User: A tyrosine sits in a loop just ahead of a proline and two acidic residues on my target, the oxidoreductase swnR. What surrounds it, and how does this minibinder meet it?

Target sequence: MRVAIAGYGDLTRYICEEFVKAGHVLVILTRSYKPQLESQGVAQAITDYSPSSLRAPLADCEVLISTISDISSAYTNVHRNLILACQESPRCKRFIPAEFVADIEAYPDEPGFYYAPHEPIREMLRGQTDLEWTLVCIGWLSDYFVPSKNRHIKDIGEFHPMNWAGNKIVIPGTGNEPVDFTWARDVVRGLASLIEAPRGSWEPYTFMSGERSCWNDATRLAVQKYRPGIPIQHVSLHSVAGMIKTAKDENTEVLADYYLLSISQACAIPTDKVEAHREKYFSGVTFRSLRDGLCQVDEHPDSIL

Starting binder: MRDRDEDRDERMREHIKLYAEILAWRRWRRRRKEDGIEDDDDDDFTLRPEFLDDSMRRRVLNFADRFLENNR

Co-folded model of the target and the binder:
Amino acid sequence: MRVAIAGYGDLTRYICEEFVKAGHVLVILTRSYKPQLESQGVAQAITDYSPSSLRAPLADCEVLISTISDISSAYTNVHRNLILACQESPRCKRFIPAEFVADIEAYPDEPGFYYAPHEPIREMLRGQTDLEWTLVCIGWLSDYFVPSKNRHIKDIGEFHPMNWAGNKIVIPGTGNEPVDFTWARDVVRGLASLIEAPRGSWEPYTFMSGERSCWNDATRLAVQKYRPGIPIQHVSLHSVAGMIKTAKDENTEVLADYYLLSISQACAIPTDKVEAHREKYFSGVTFRSLRDGLCQVDEHPDSIL
Amino acid sequence: MRDRDEDRDERMREHIKLYAEILAWRRWRRRRKEDGIEDDDDDDFTLRPEFLDDSMRRRVLNFADRFLENNR
Repeated sequence: MRVAIAGYGDLTRYICEEFVKAGHVLVILTRSYKPQLESQGVAQAITDYSPSSLRAPLADCEVLISTISDISSAYTNVHRNLILACQESPRCKRFIPAEFVADIEAYPDEPGFYYAPHEPIREMLRGQTDLEWTLVCIGWLSDYFVPSKNRHIKDIGEFHPMNWAGNKIVIPGTGNEPVDFTWARDVVRGLASLIEAPRGSWEPYTFMSGERSCWNDATRLAVQKYRPGIPIQHVSLHSVAGMIKTAKDENTEVLADYYLLSISQACAIPTDKVEAHREKYFSGVTFRSLRDGLCQVDEHPDSIL
Repeated sequence: MRDRDEDRDERMREHIKLYAEILAWRRWRRRRKEDGIEDDDDDDFTLRPEFLDDSMRRRVLNFADRFLENNR
């Protein structure tokens, strides 16, 4: 089917690989020309995300998936226009906004920096029946645990415990809090399967997971392989509370929100819901463990997982 | 001397209370930002029952349930 993808973010790079393999035809919506898309033979449409500029590129699409990530009102403004453009379209009646983190059914305000820009979009979707939609919950991406050459996912520095540029590993909480980890390629394979599901079968929330683990276990595997002997520290909930109360800049607020995302256990995706959705939508999709991905790097050291 | 069950229960209650305080603090900060009120170094926040709506209470209970599940 013909699928529109809003944004050329890290997740879109996996979409360009996997959706084409699954037989879908893509149009990537971008604000500026991307030479990488041309070299791959993937169609792109330059847009300012106004509804009028979106009309033509969406005309033959059946689904719009956003990968646009932003913690400001820019997220809200773009996603509102994406929804309006889909509502004007005679055919593009399925929409997936850019979520892809916490169990926001149970924890709608995690991570904290997403609540203000995302909640108006979630409310807009809940308040209409023209578009079929879903909010995708996946826990943490596994990708941050491997070197940059093995992933399209870019580093986020101190916002991830594996902080490749840093001299230490900082684990939120005790490190034993449950966390689900999912590889970006497996999320995208799931999305390719999800858009083939019968119209009307989507639920307000869609749950994917590669594996239930915790930060202690996940970081131990990656540290033993890539950074043996690196110091490991923990950040307590008490310390995070202090950070939130005294923060004077956006970076500190975002860091505290990342710590709380893990300590709150909002990235523990309910196992019963993951299993139900594997049966309903993802029977042909393999969701890899962290260990599976690390083994693939051993077998193919220069591959993108 | 406290036994291990009493110490565990006290740590659990303290942990849950702290999480509730963080949720209330975030709501309070968001309301001030939306109203255009800048932060004041003299502002002091104390958790009050009226800062927690039903949704936040359910999330605190969800946190407590998951925390208990993981420490059995």

Reply: Every structure and binding effect here is computed, with nothing measured. The tyrosine is target Y107, near D109 and E110, and the binder's second helix lies against it. The first helix covers a largely nonpolar helical patch of the target: L237, A241, I244 and L260. Below, positions up to 72 are the binder's and those above 100 are the target's. Each trial is compared with the parent, the best design so far.

User: Trial 1 makes F to T at position 63 and N to Y at position 70. What happens?

Reply: The ranking hardly moves, so the parent stays. On the second helix, T63 only grazes target S264, where the phenylalanine packs. Y70 trades contact with P178 for N176 and E177, apparently an even exchange overall.

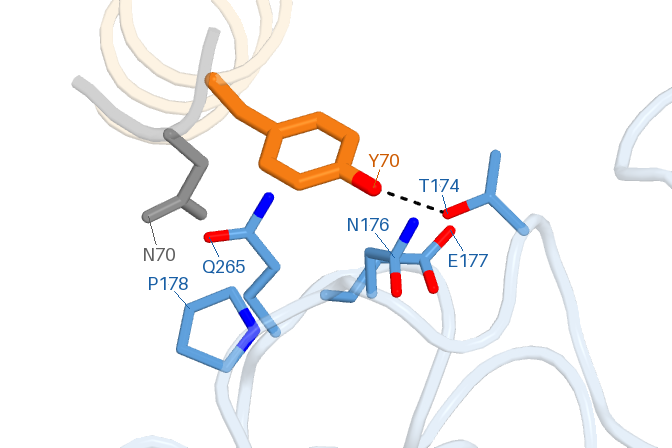
N to Y at position 70 near target N176, E177 and P178, with the old side chain gray, the new one orange and target residues blue. The close-ups each come from a single predicted structure, whose polar contacts are dashed; the text follows the consensus of the predictions, so the two can differ.

User: And Y to N at position 19 with R to P at position 66?

Reply: The calculation disfavors the pair, and finds no reliable placement for the binder. The parent's Y19 rests on target L260 and S264, while R66 touches Y107 and hydrogen-bonds to the Q265 backbone. Losing the ring could matter, as could putting proline in a helix.

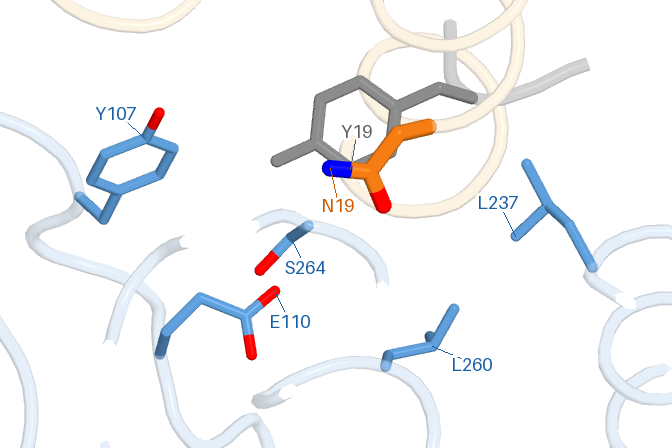
Y to N at position 19, with target L237, L260 and S264.

User: What about R to K at position 29 and R to Q at position 30?

Reply: The predicted effect is neutral. On the first helix, K29 keeps the salt bridge to target E253 but loses the hydrogen bond to the I244 backbone. Q30 leaves Y115 and just brushes A116. Neither lost contact seems essential.

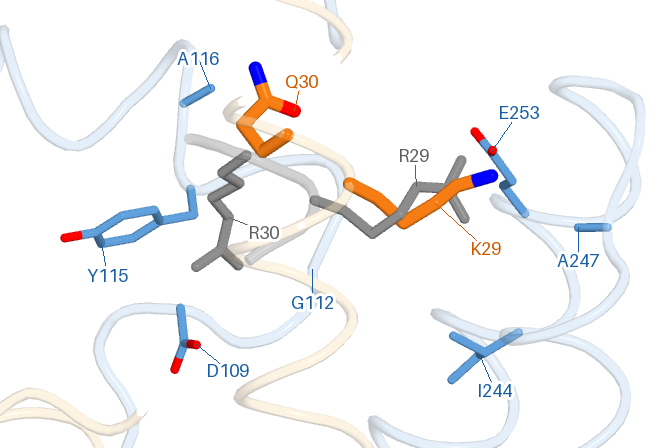
R to K at position 29 and R to Q at position 30, with target Y115, I244 and E253.

User: Trial 4 combines Y to T at position 19 with N to W at position 62.

Reply: It ranks worse, with too uncertain a placement to read contacts. The parent's N62 scarcely reaches target Y107. Both trials that put a small polar residue at 19 lose ground, which suggests the ring matters, though neither isolates it.

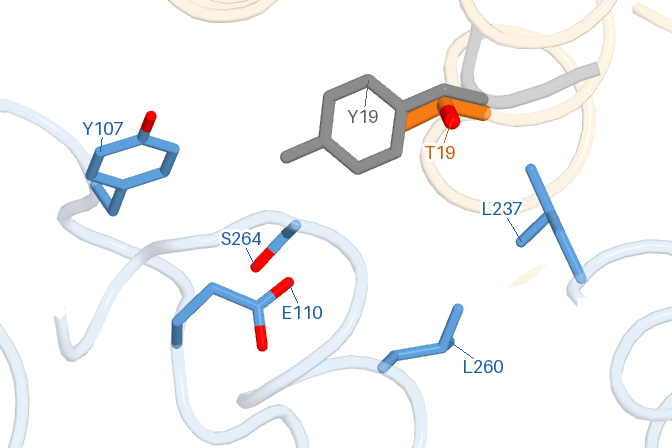
Y to T at position 19, with target L237, L260 and S264.

User: How do L to Y at position 18 and W to M at position 25 fare?

Reply: This design is less likely to bind, by the model, and has no dependable pose. The parent's L18 fits against target L237, H238 and A241, and W25 covers I244 and K245. Tyrosine may crowd the first spot, or methionine may underfill the second.

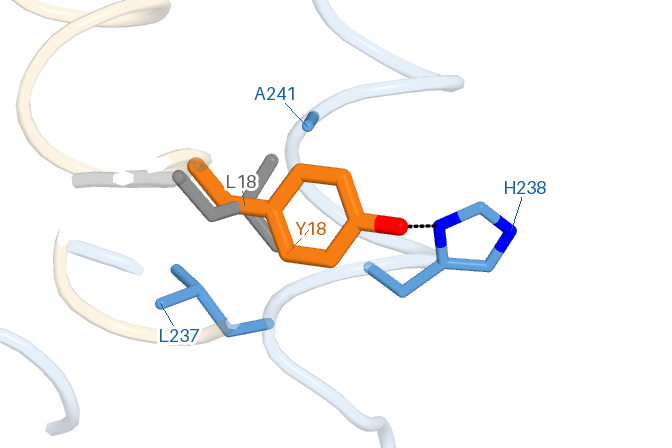
L to Y at position 18, with target L237, H238 and A241.

User: Take N to W at position 62 again, now with F to M at position 63.

Reply: It ranks level with the parent, which stays. W62 packs against target A106 and Y107, and M63 shifts from S264 to Y107. Since tryptophan is tolerated here, position 19 becomes the likelier cause in trial 4.

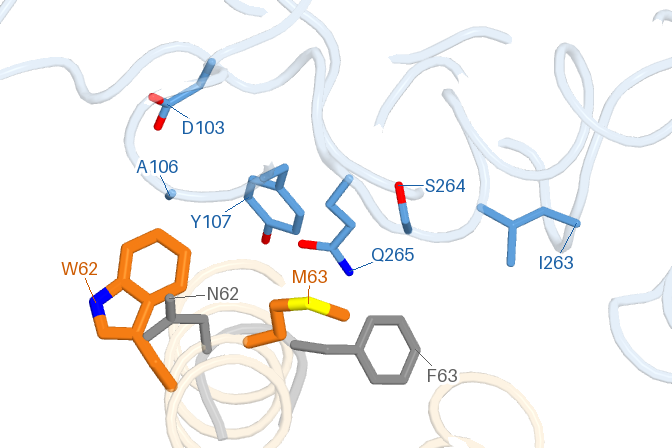
N to W at position 62 and F to M at position 63, with target A106, Y107 and S264.

User: Trial 7 has E to S at position 21, D to T at position 43 and F to W at position 67.

Reply: These are predicted to improve binding, and all three enter the parent. S21 and W67 make no lasting target contact, giving up faint ones with K245 and Q265. In the binder's loop, T43 gains contact with K245, and the unedited F45 settles against A241 and K245. That loop packing may explain the gain, but no single edit can take the credit.

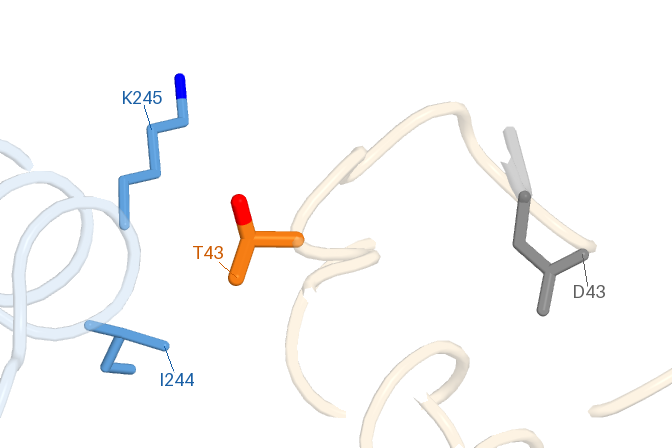
D to T at position 43 beside target I244 and K245, with the old binder laid onto the new pose.

User: What follows from I to L at position 22 and F to A at position 45?

Reply: The predicted effect is strongly negative. L22 still lies on the nonpolar patch, exchanging target L237 for I244 and L260. A45 loses all of the phenylalanine's packing on A241, I244 and K245, which looks like the more probable cost.

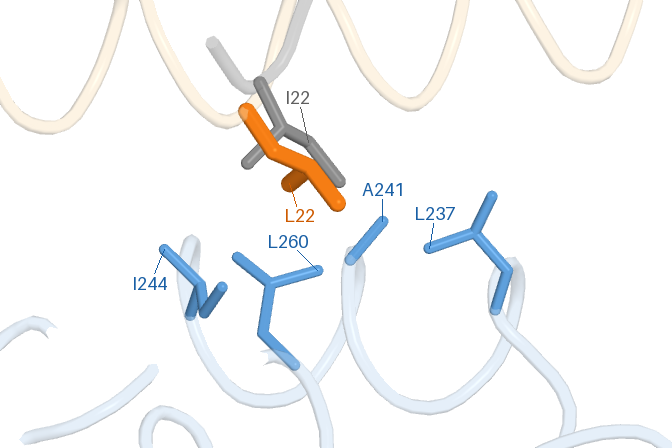
I to L at position 22, with target L237, A241, I244 and L260.

User: And H to E at position 15 alone?

Reply: The calculation strongly favors it, and E15 is carried forward. The histidine packs against target L237, whereas the glutamate only skims it, and F63 loses its L237 contact too. These contacts don't explain the gain.

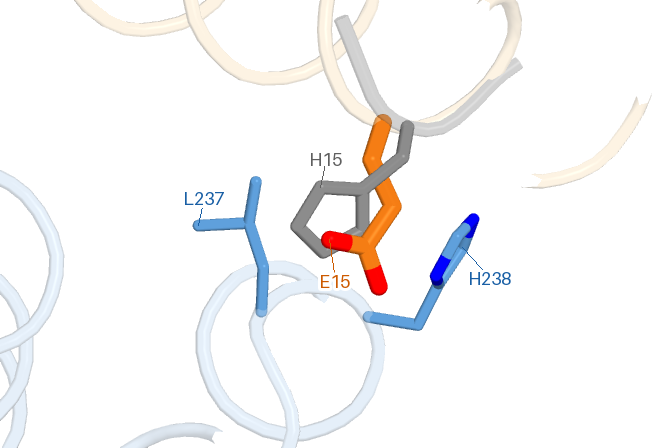
H to E at position 15, with target L237 and H238.

User: Trial 10 makes L to I at position 18 and F to N at position 45.

Reply: It ranks far worse. I18 keeps target L237 and H238 but loses A241. N45 hydrogen-bonds to the K245 backbone instead of covering the nonpolar surface, and T43 comes off K245. Both trials that remove F45 drop sharply, pointing to its ring, although each includes another edit.

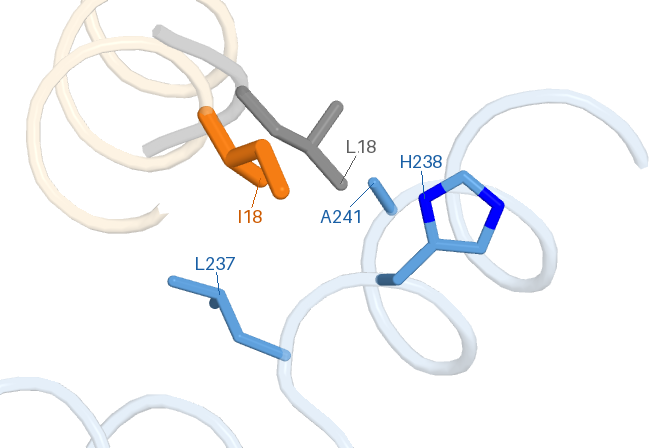
L to I at position 18, with target L237, H238 and A241.

User: What does I to K at position 22 do?

Reply: It is predicted to impair binding severely, leaving no trustworthy pose. The parent's I22 sits against target L237 and L260. Lysine would bring a charge between those leucines, where shedding its water is probably costly.

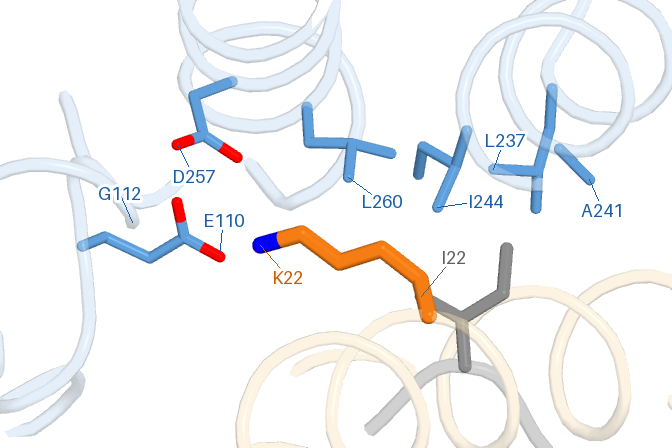
I to K at position 22, with target L237, A241, I244 and L260.

User: Consider E to R at position 15, Y to F at position 19 and R to E at position 66.

Reply: By the model, this is much less likely to bind. R15, like the glutamate, only grazes target L237. F19 keeps S264 and adds L237. E66 escapes the like charge of R212, but loses a hydrogen bond to Q265 and approaches acidic E177. That repulsion could contribute, as could giving up E15.

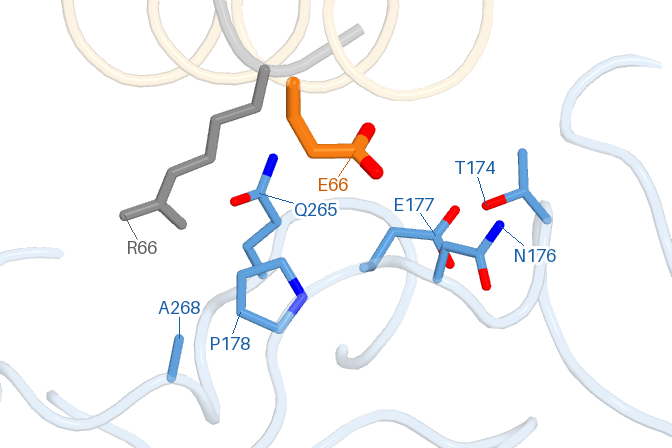
R to E at position 66, with target E177, P178 and Q265.

User: Trial 13 brings R to I at position 59, N to H at position 70 and N to Q at position 71.

Reply: The predicted effect is negative. I59 touches target P108 but gives up Y107 and the salt bridge to D109. H70 hydrogen-bonds to N176 but loses the bond to T174, and Q71 loses a faint T174 contact. Removing a positive charge beside the acidic loop is one plausible cause.

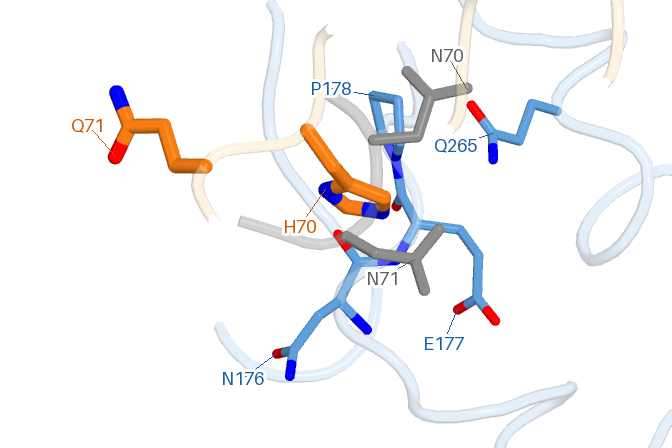
N to H at position 70 and N to Q at position 71 near target N176, E177 and P178, with the old binder laid onto the new pose.

User: How about T to E at position 43?

Reply: The calculation disfavors it. E43 hardly reaches target K245, although neighboring D44 gains a salt bridge to it. With the starting aspartate also making no steady contact, this position seems to suit threonine's packing better than an acid.

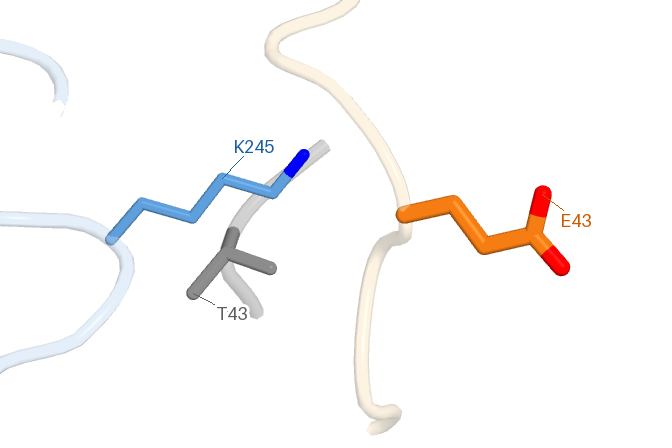
T to E at position 43 beside target K245, with the old binder laid onto the new pose.

User: And E to Q at position 15 with N to V at position 70?

Reply: That pair ranks worse. Q15 remains at the fringe of target L237. V70 touches N176, but the backbone hydrogen bonds to T174 and N176 disappear, along with the E177 contact. Either those losses or the missing charge at 15 could be responsible.

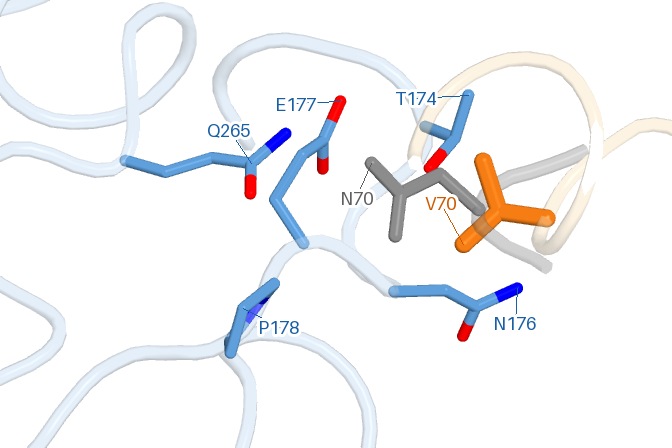
N to V at position 70, with target T174, N176 and E177.

User: Trial 16 pairs R to K at position 66 with N to V at position 70.

Reply: This one is favored by the calculation, and both edits join the parent. Here V70 keeps the backbone hydrogen bonds and packs against target T174 and E177. K66 only brushes Q265 and no longer sits close to R212, perhaps easing repulsion. Valine is therefore acceptable in this setting, casting suspicion on Q15 in the previous trial.

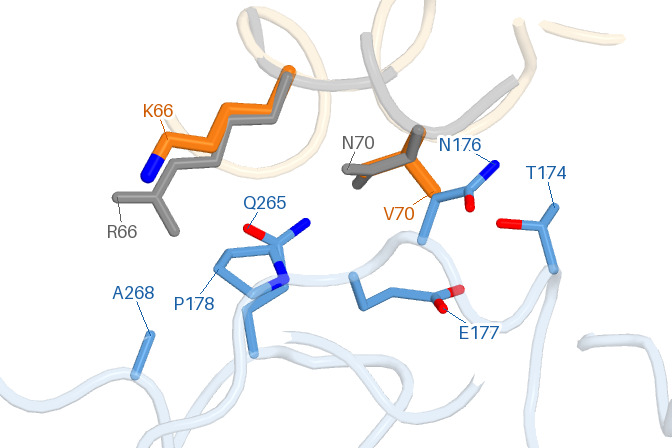
R to K at position 66 and N to V at position 70, with target T174, N176, E177 and Q265.

User: What about D to S at position 53?

Reply: Predicted binding is essentially unchanged, and the parent stays. Neither side chain at this loop position holds a contact with the target.

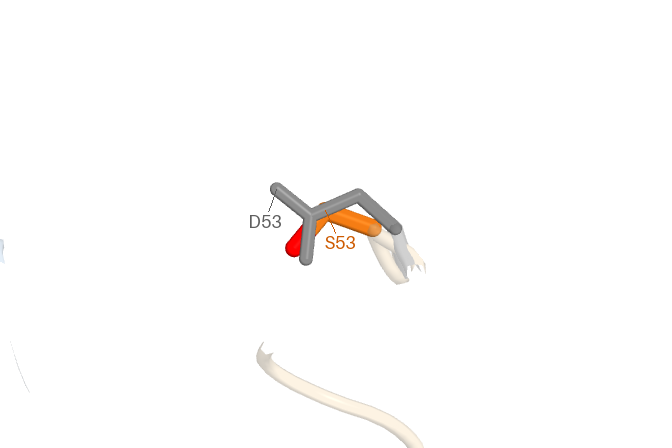
D to S at position 53, with no target residue close enough to draw.

User: Which design is best overall, and what does this target want?

Reply: The design from trial 16 ranks far better than the start and has a confidently predicted interface. It carries E15, S21, T43, K66, V70 and W67.

Final binder: MRDRDEDRDERMREEIKLYASILAWRRWRRRRKEDGIEDDDDTDFTLRPEFLDDSMRRRVLNFADKWLEVNR

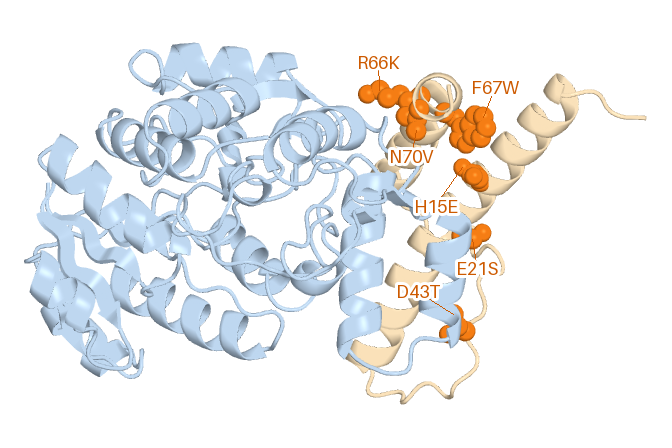
The final complex, with the target pale blue, the binder pale orange and side chains that differ from the start as orange spheres.

The predictions favor nonpolar cover for target L237, A241 and I244, supplied by binder L18, W25 and F45, with T43 against K245 and an aromatic ring at 19 over S264. Position 22 appears to need a nonpolar residue, even though I22 shows no steady contact in the final model. Glutamate is preferred at 15, where it ends up against H238.

At the target's acidic loop, the favored designs keep R26 paired with E110, and R59 on Y107 and D109. V70 holds T174 and N176 through backbone hydrogen bonds, and is favored together with K66.

The calculations argue against lysine at 22 and glutamate at 43. Less firmly, because these come in combined edits, they argue against small or polar residues at 19 and 45, proline or glutamate at 66, and losing the charge of E15 or R59.